# Side-chain changes in a minibinder against an ABM domain protein

The target was an ABM domain-containing protein from Bacillales.

Target sequence: MLVVTNTLKIKEGHAEAIAQRFGASNGVQDMPGFVRMEVWHGSPKDGAEELKICTVWENEEAFKGWTSSDAFRQSHRGAGGNEAILGATLDKYELLVSRTPGE

Starting binder sequence: MPAEEDKPASPAFTRLDIIILAYVATLFYLDSPEFKRKMEKVLKKVAKANVTARVMRRFANDAFDAMFEGHLKGDAEEAMKKVEKALKELLAAQ

Folding the sequences together gives this model.
């Protein structure tokens, strides 16, 4: 499985509001090959907070299906103007091991 | 009265557009180090440009549309040509 993280640097005091916007239904959860999405809130450092948006996909093709979709286009075209977001870093990982209770 | 978008783009406004465009370029063109290198040069010029918020928004939209279309077609060269055209228009509006 593919894991994609988008790590956001956010003005202190704004991270929870931004995280709630990602928690609202936006259509990514209906994409073929979507496995799950989580938003992690890191501890504040130097007047900024960190959010990590973690998405898990069955494979690279499923992820590319999303990045090629109208849902992706609509959510990312003209997305500038939220001045609370100070930076974003994308990383990709292969998920080698996952454990949940009773697995 | 001049509309808000006819005022100089704030550094924070420009910075976010640059962050999103760099992120999208990385997402769409991972297999093209040349695209990434050229896009970095484009975005450095945009960061230094003295343009209105209207002109900055037009560039951000045109650059996104160019990269998205190139992503769908698998054509990084066409995408960069369109991004460079949008940059030329932005610089001409300074």
């Amino acid at each position: 499985m593919l894991v994609v993280t988008n790590t956001l640097k956010i003005k202190e005091g704004h991270a929870e509001a931004i995280a709630q916007r990602f928690g609202a239904s936006n259509g990514v959860q209906d994409m073929p090959g979507f496995v799950r999405m989580e938003v992690w809130h890191g501890s504040p450092k130097d007047g900024a907070e960190e959010l990590k948006i973690c998405t898990v996909w069955e494979n690279e093709e499923a992820f590319k299906g999303w990045t090629s979709s109208d849902a992706f286009r609509q959510s990312h075209r003209g997305a500038g103007g939220n001045e609370a977001i100070l930076g974003a870093t994308l990383d990709k990982y292969e998920l080698l091991v996952s454990r949940t209770p009773g697995e | 009265m001049p509309a808000e978008e006819d005022k100089p783009a704030s550094p924070a406004f420009t910075r976010l557009d640059i962050i999103i465009l760099a992120y999208v370029a990385t997402l769409f063109y991972l297999d093209s180090p040349e695209f990434k290198r050229k896009m970095e040069k484009v975005l450095k010029k945009v960061a230094k440009a003295n343009v209105t918020a209207r002109v900055m928004r037009r560039f951000a939209n045109d650059a996104f549309d160019a990269m998205f279309e190139g992503h769908l077609k698998g054509d990084a060269e066409e995408a960069m040509k369109k991004v460079e055209k949008a940059l030329k228009e932005l610089l001409a509006a300074q």

All structures and binding changes described here were predicted by computation, and none was measured.

## Binder helix 2 and the adjoining loop

The first mutant carried D17I in binder helix 2, where the aspartate only grazed target G80. Here the change raised predicted binding greatly over the starting design. I17 rested against target A79, and binder N61 gained a hydrogen bond to the backbone of target G78. A nonpolar side chain probably suited this alanine and glycine stretch better than a charge without a partner. This mutant became the template, the design on which further changes were made.

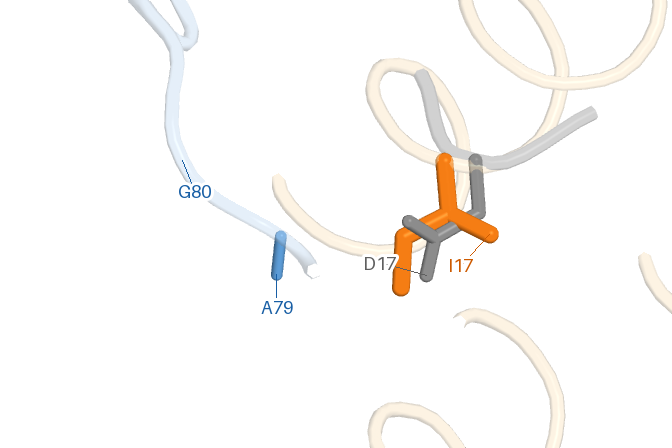
D17I beside target A79 and G80, with the old side chain in gray, the new one in orange and target residues in blue. These views use one predicted model apiece and draw its polar contacts as dashes; the description keeps to bonds found in a majority of the models.

L27V shortened a helix 2 leucine that touched target F63, F72 and L90. When it was applied to the template, predicted binding went up. V27 lay against target F63 and T67, while binder Y23 picked up target A88. The smaller side chain may have let the helix settle more comfortably on this largely nonpolar patch. L27V was carried forward.

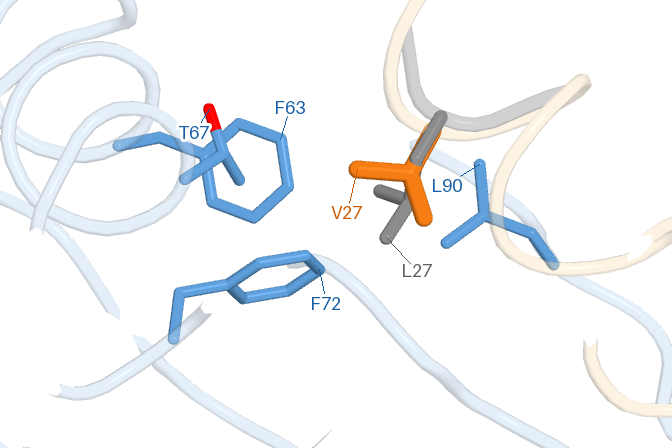
L27V among target F63, T67, F72 and L90.

F13W, L30W and D65W were made together. Binder F13 had touched target A79, L30 had leaned on target K92, and D65 had formed a salt bridge with target R77. These changes sharply decreased the binder's predicted affinity. No reliable bound structure emerged, so contacts could not explain the result. The added bulk or the loss of the acidic partner for R77 could have contributed, and the template was retained.

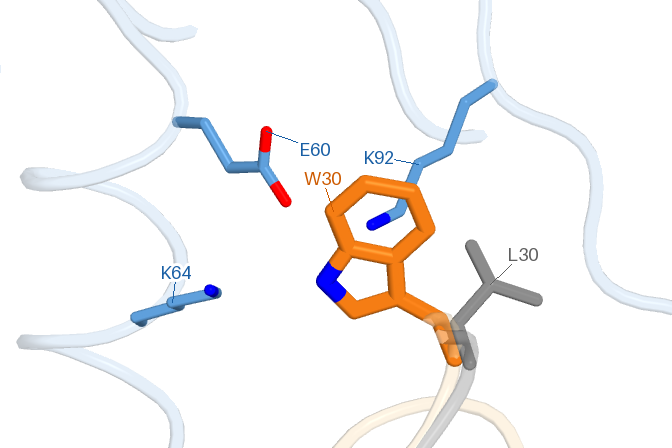
L30W with target E60, K64 and K92.

F13Y added a hydroxyl to the binder ring that met target A79. The prediction classed it as roughly affinity-neutral. Y13 kept that contact, and binder V24 came against target H76. The hydroxyl apparently found nothing useful to do, and the template kept F13.

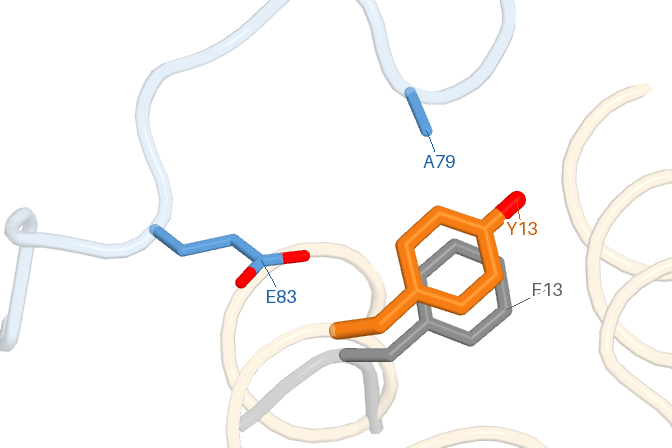
F13Y near target A79 and E83.

## Binder helix 4 and the target's strand

F64L replaced a ring in binder helix 4 that lay across target R73, H76 and R77. Here the change lowered predicted binding. L64 held H76 and R77 but lost R73. Elsewhere, binder V24 and F68 gained target H76 and S69, while binder I19 and L30 lost target A88 and K92, respectively. A broad ring probably covered the arginines and histidine better than leucine could, and F64 stayed.

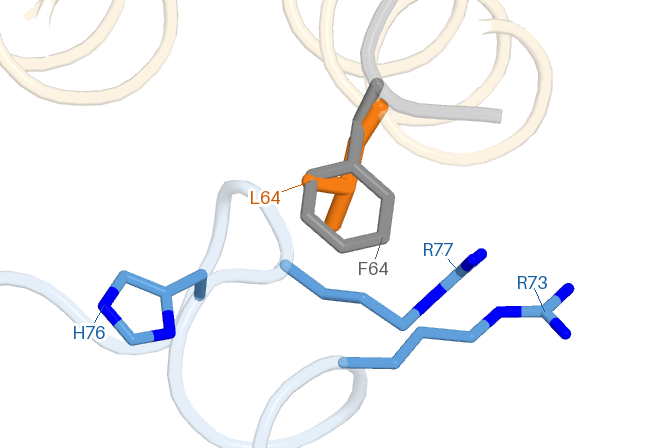
F64L against target R73, H76 and R77.

R57K exchanged one positive residue for another where binder helix 4 just brushed target A79. With this change applied, predicted binding stayed about flat. K57 made no lasting contact with the target, suggesting that little depended on this position in that template. The change was set aside.

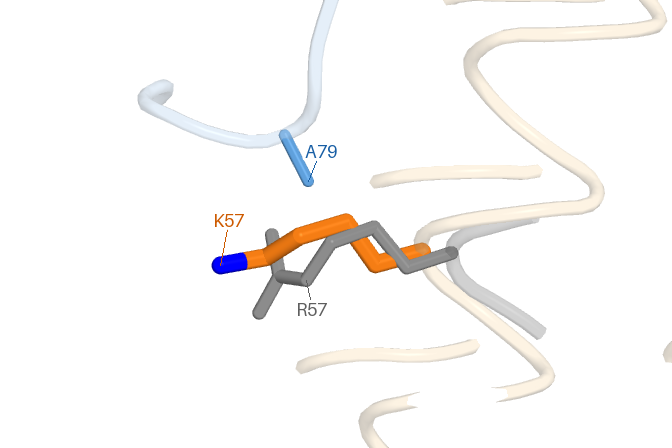
R57K near target A79.

I19L altered a binder helix 2 residue that lay along target I85 and the strand residues L86, G87 and A88. The change decreased the binder's modelled affinity. L19 no longer reached A88, although binder Y23 gained a hydrogen bond to target N6. Since leucine and isoleucine are the same size, the fit probably depended on where the side chain branched. The template kept I19.

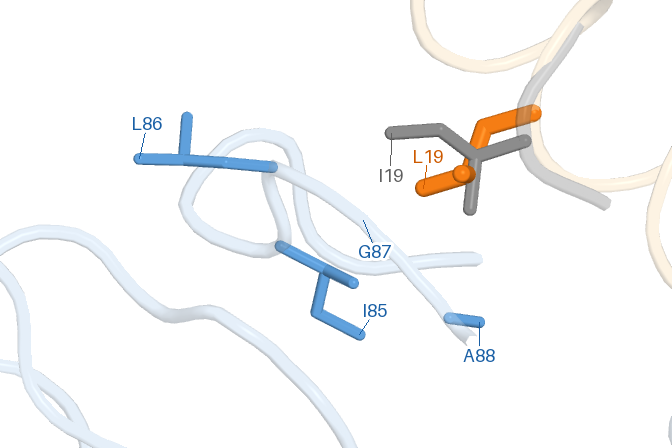
I19L along target I85, L86, G87 and A88.

The next mutant combined A12L, F64N and H71D. Binder A12 had touched target E83, F64 had covered target R73, H76 and R77, and H71 had hydrogen-bonded to target T67 and S68. The set was predicted to be strongly affinity-reducing and was dropped. The binder could not be placed with confidence. Losing the F64 ring was a plausible cause, given the F64L result, but no change was isolated.

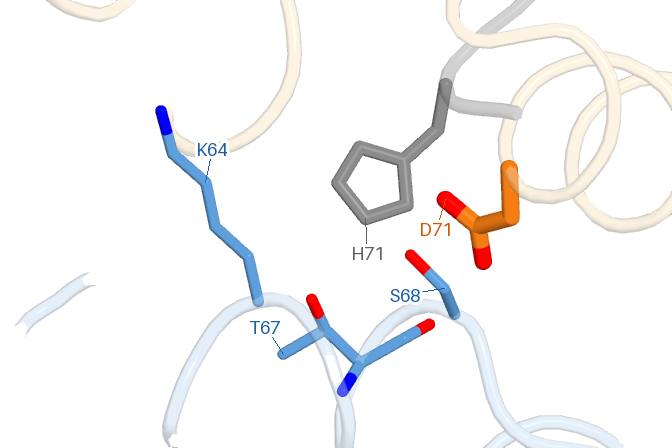
H71D near target K64, T67 and S68, with the mutant laid onto the earlier design's pose.

N61Y put a ring on binder helix 4 where asparagine touched target R77. Here predicted binding held about steady. Y61 reached target G78 as well as R77, but the wider contact brought no evident benefit, and N61 remained.

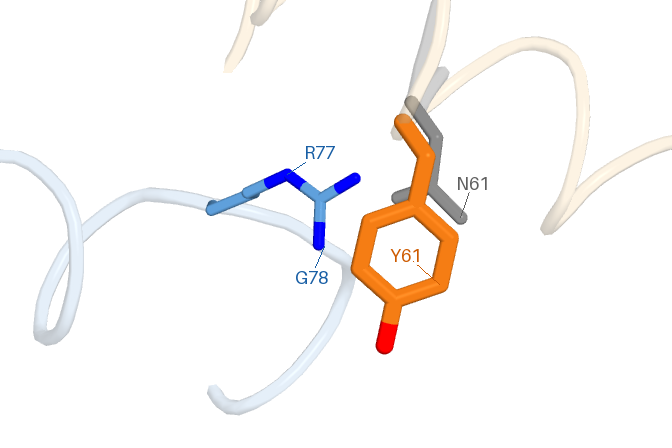
N61Y beside target R77 and G78.

I19W, T26L and L72Y enlarged three binder residues, which had touched target I85 through A88, L90 and S68, respectively. When they were applied, predicted binding fell steeply. W19 retained only L86 and G87, and L26 and Y72 hardly met their partners, although binder Y23 gained a hydrogen bond to target N6. Larger side chains thus made less contact, which suggested a poor fit without showing which mattered most. None was kept.

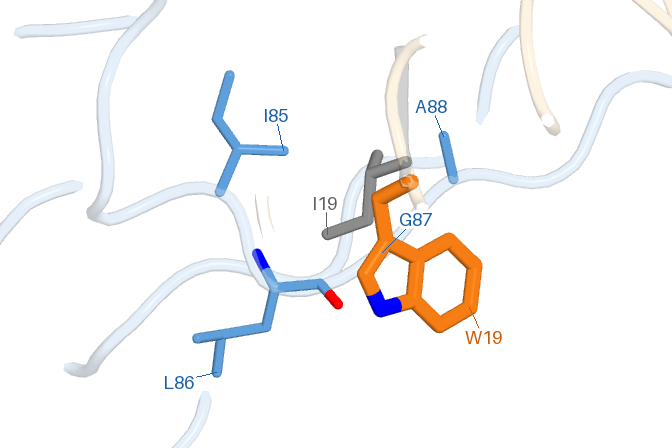
I19W along target I85, L86, G87 and A88.

## Around target T67, R77 and K92

F28L replaced a binder helix 2 ring that sat against target T67 and F72. The change left the binder's predicted affinity essentially unaltered. L28 kept both partners while nearby contacts shuffled, with binder L30, for example, moving from target K92 to F63. Leucine seemed to supply enough nonpolar surface here, but it offered no advantage, so F28 stayed.

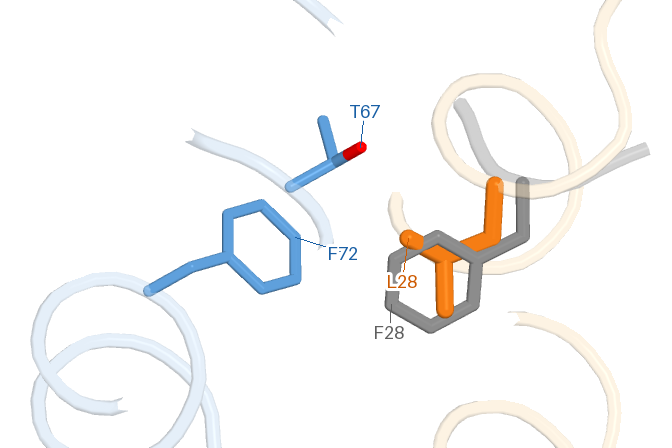
F28L against target T67 and F72.

L16V, V27W and R57F came as a set. Binder L16 had touched target G81, N82 and E83, V27 had met target F63 and T67, and R57 had skimmed target A79. The prediction marked the set as strongly affinity-reducing. W27 spread over target V4, F63, L90 and K92, and F57 met target G78, but V16 kept only G81, and binder F13 and I17 both lost A79. The tryptophan may have levered helix 2 away from the target's loop, though it was not tested alone. The template stood.

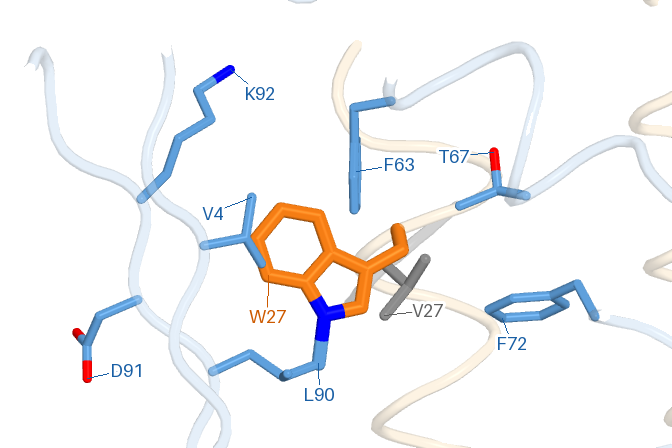
V27W among target V4, F63, T67, F72, L90 and K92.

N61Q lengthened the binder amide that lay against target R77. Here the change kept computed binding about level. Q61 still touched R77, and binder V24 gained target H76. Like N61Y, this pointed to a tolerant position, and the change was not adopted.

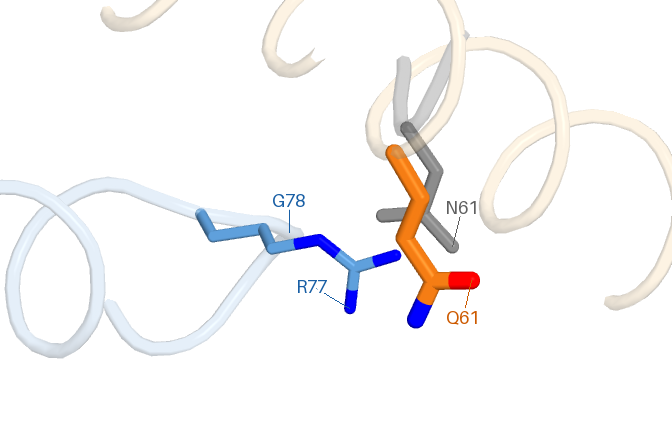
N61Q beside target R77 and G78.

F68V removed a binder helix 4 ring that spanned target S68 and R73. Once it was applied, predicted binding went down sharply. There was no dependable bound structure to inspect, but a short, branched valine plausibly could not reach the target, and valine is also a relatively poor helix former. The template kept F68.

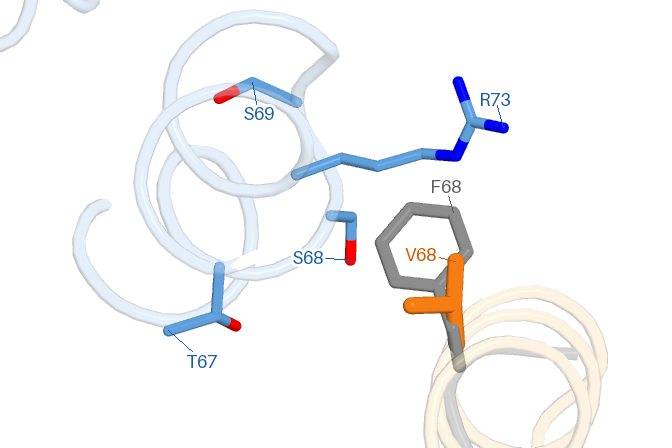
F68V with target T67, S68, S69 and R73.

L30E placed an acid in the binder loop where leucine leaned on target K92. The change increased the binder's predicted affinity. E30 formed a salt bridge with K92, and binder V27 gained target L90. The new charge pair apparently outweighed any repulsion from nearby target E60. L30E joined D17I and L27V in the template.

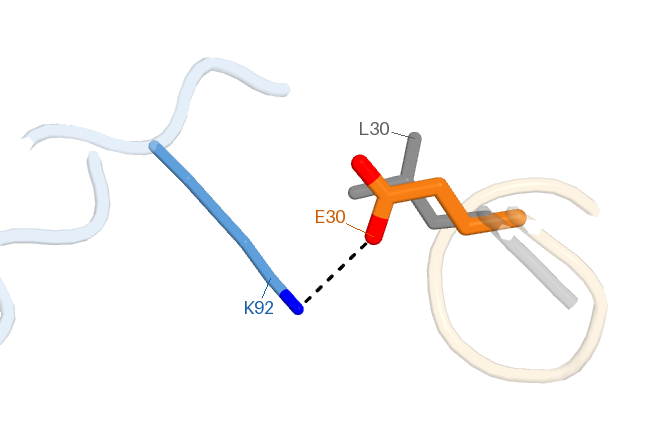
L30E beside target K92.

V27Y, N61Y and H71L were then combined. In this template, binder V27 touched target T67 and L90, N61 met target R77 and hydrogen-bonded to the G78 backbone, and H71 hydrogen-bonded to target T67 and S68. The combination was computed to be strongly affinity-reducing and was discarded. It gave no trustworthy bound arrangement. Because N61Y alone had been tolerated earlier, crowding at position 27 or the loss of the H71 hydrogen bonds seemed the likelier causes.

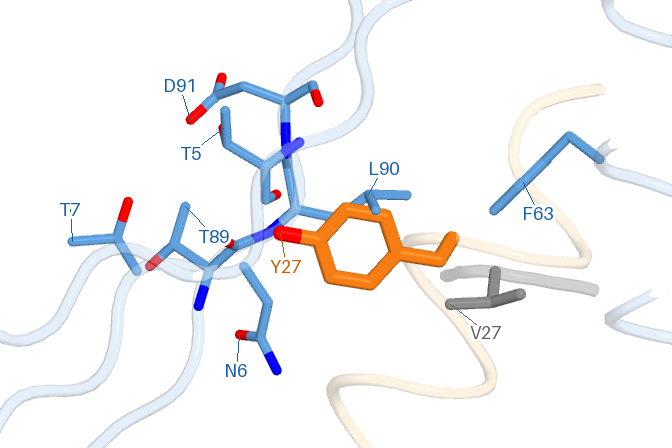
V27Y near target N6, F63 and L90, with the mutant laid onto the earlier design's pose.

## The target's glycine-rich loop

I20Y enlarged a binder helix 2 residue that made only glancing contact with target H76, G78 and G80. Here predicted binding remained about the same. Y20 lay against target H76, G78 and A79 and hydrogen-bonded to the backbones of H76 and G78. However, binder F13 lost A79, and binder N61 lost its hydrogen bond to G78. Gains and losses may have cancelled, and the template was left as it was.

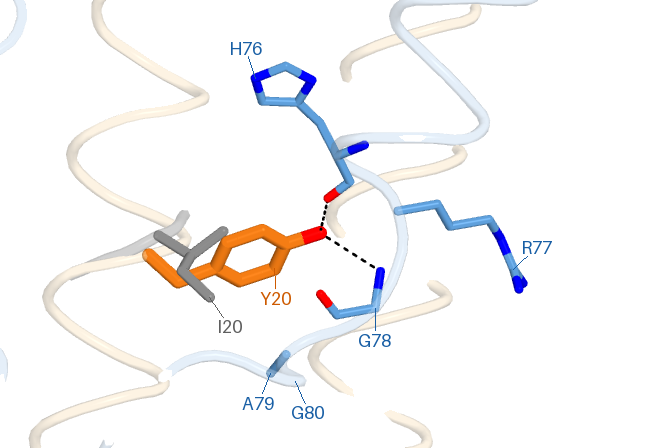
I20Y beside target H76, R77, G78, A79 and G80.

Another mutant carried L16A, F68Q and A92K. Binder L16 had touched target G81, N82 and E83, F68 had spanned target S68 and R73, and A92, in helix 5, had no regular partner on the target. With all three applied, predicted binding stayed roughly flat. A16 touched only E83, and binder K92 remained unengaged. Q68 met target S68 and hydrogen-bonded to the backbones of T67 and S69, perhaps standing in for the ring as valine could not. Binder F13 moved from target A79 to G81 and E83, and binder S10 hydrogen-bonded to E83, while binder I17 and N61 lost their links to A79 and G78. Opposing effects could have been hidden in this set, which was not kept.

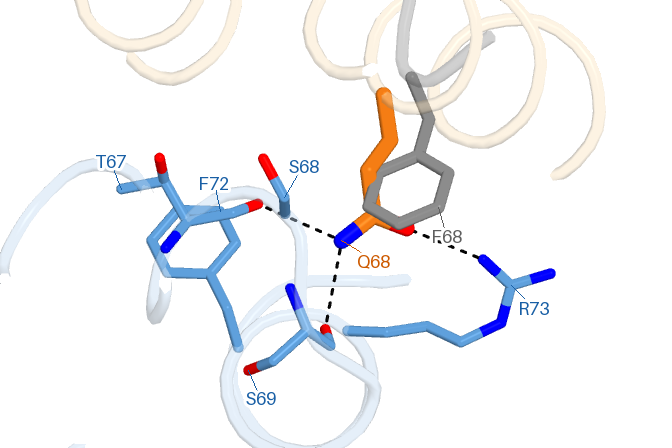
F68Q among target T67, S68, S69, F72 and R73.

M1S, L16A and I20Y were made together. Binder M1 had no persistent target contact, L16 lay on target G81, N82 and E83, and I20 grazed target H76, G78 and G80. These changes increased the binder's predicted affinity. S1 stayed unengaged, A16 touched G81 and N82, and Y20 hydrogen-bonded to the H76 and G78 backbones while resting on target H76, A79 and G80. Binder F13 again moved to G81 and E83, and S10 bonded to E83, while I17 lost A79 and N61 lost its bond to G78. Since I20Y alone had been neutral, a smaller residue at position 16 may have let the target's loop settle around the tyrosine, although a role for M1S was not excluded. All three changes were kept.

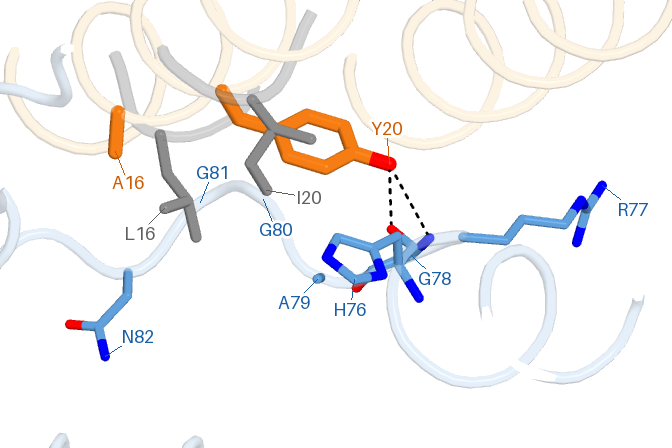
L16A and I20Y along target residues H76 through N82.

## The interface as a whole

That mutant was the best design overall, with predicted binding far better than that of the start. It carried M1S, L16A, D17I, I20Y, L27V and L30E.

Final binder sequence: SPAEEDKPASPAFTRAIIIYLAYVATVFYEDSPEFKRKMEKVLKKVAKANVTARVMRRFANDAFDAMFEGHLKGDAEEAMKKVEKALKELLAAQ

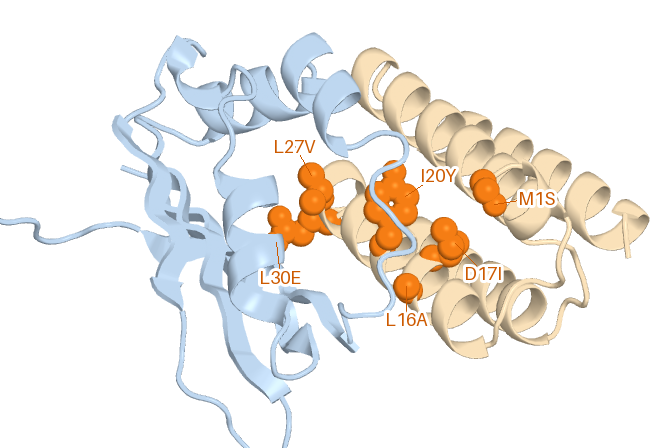
The whole final complex, with the target in pale blue, the binder in pale orange and side chains that differ from the start as orange spheres.

Binder helices 2 and 4 carried the interface. On helix 2, the predictions favored nonpolar I17 against the target's glycine-rich loop, along with the pairing of a small A16 and a Y20 that bonded to the target's backbone. They also favored isoleucine at position 19 along the target's strand, compact valine at 27 near target T67, and glutamate at loop position 30 opposite target K92.

On helix 4, they favored aromatic F64 over target R73, H76 and R77, and a side chain with reach at position 68, either phenylalanine or possibly glutamine. Binder H71 bonded to target T67 and S68, and binder D65 paired with target R77. Both seemed worth keeping, though neither was changed alone. Binder positions 13, 28, 57 and 61 tolerated the single changes tried. The predictions argued against leucine at 19 or 64, valine at 68, and combinations that put bulky rings at 19 or 27 or removed the polar partners at 65 and 71.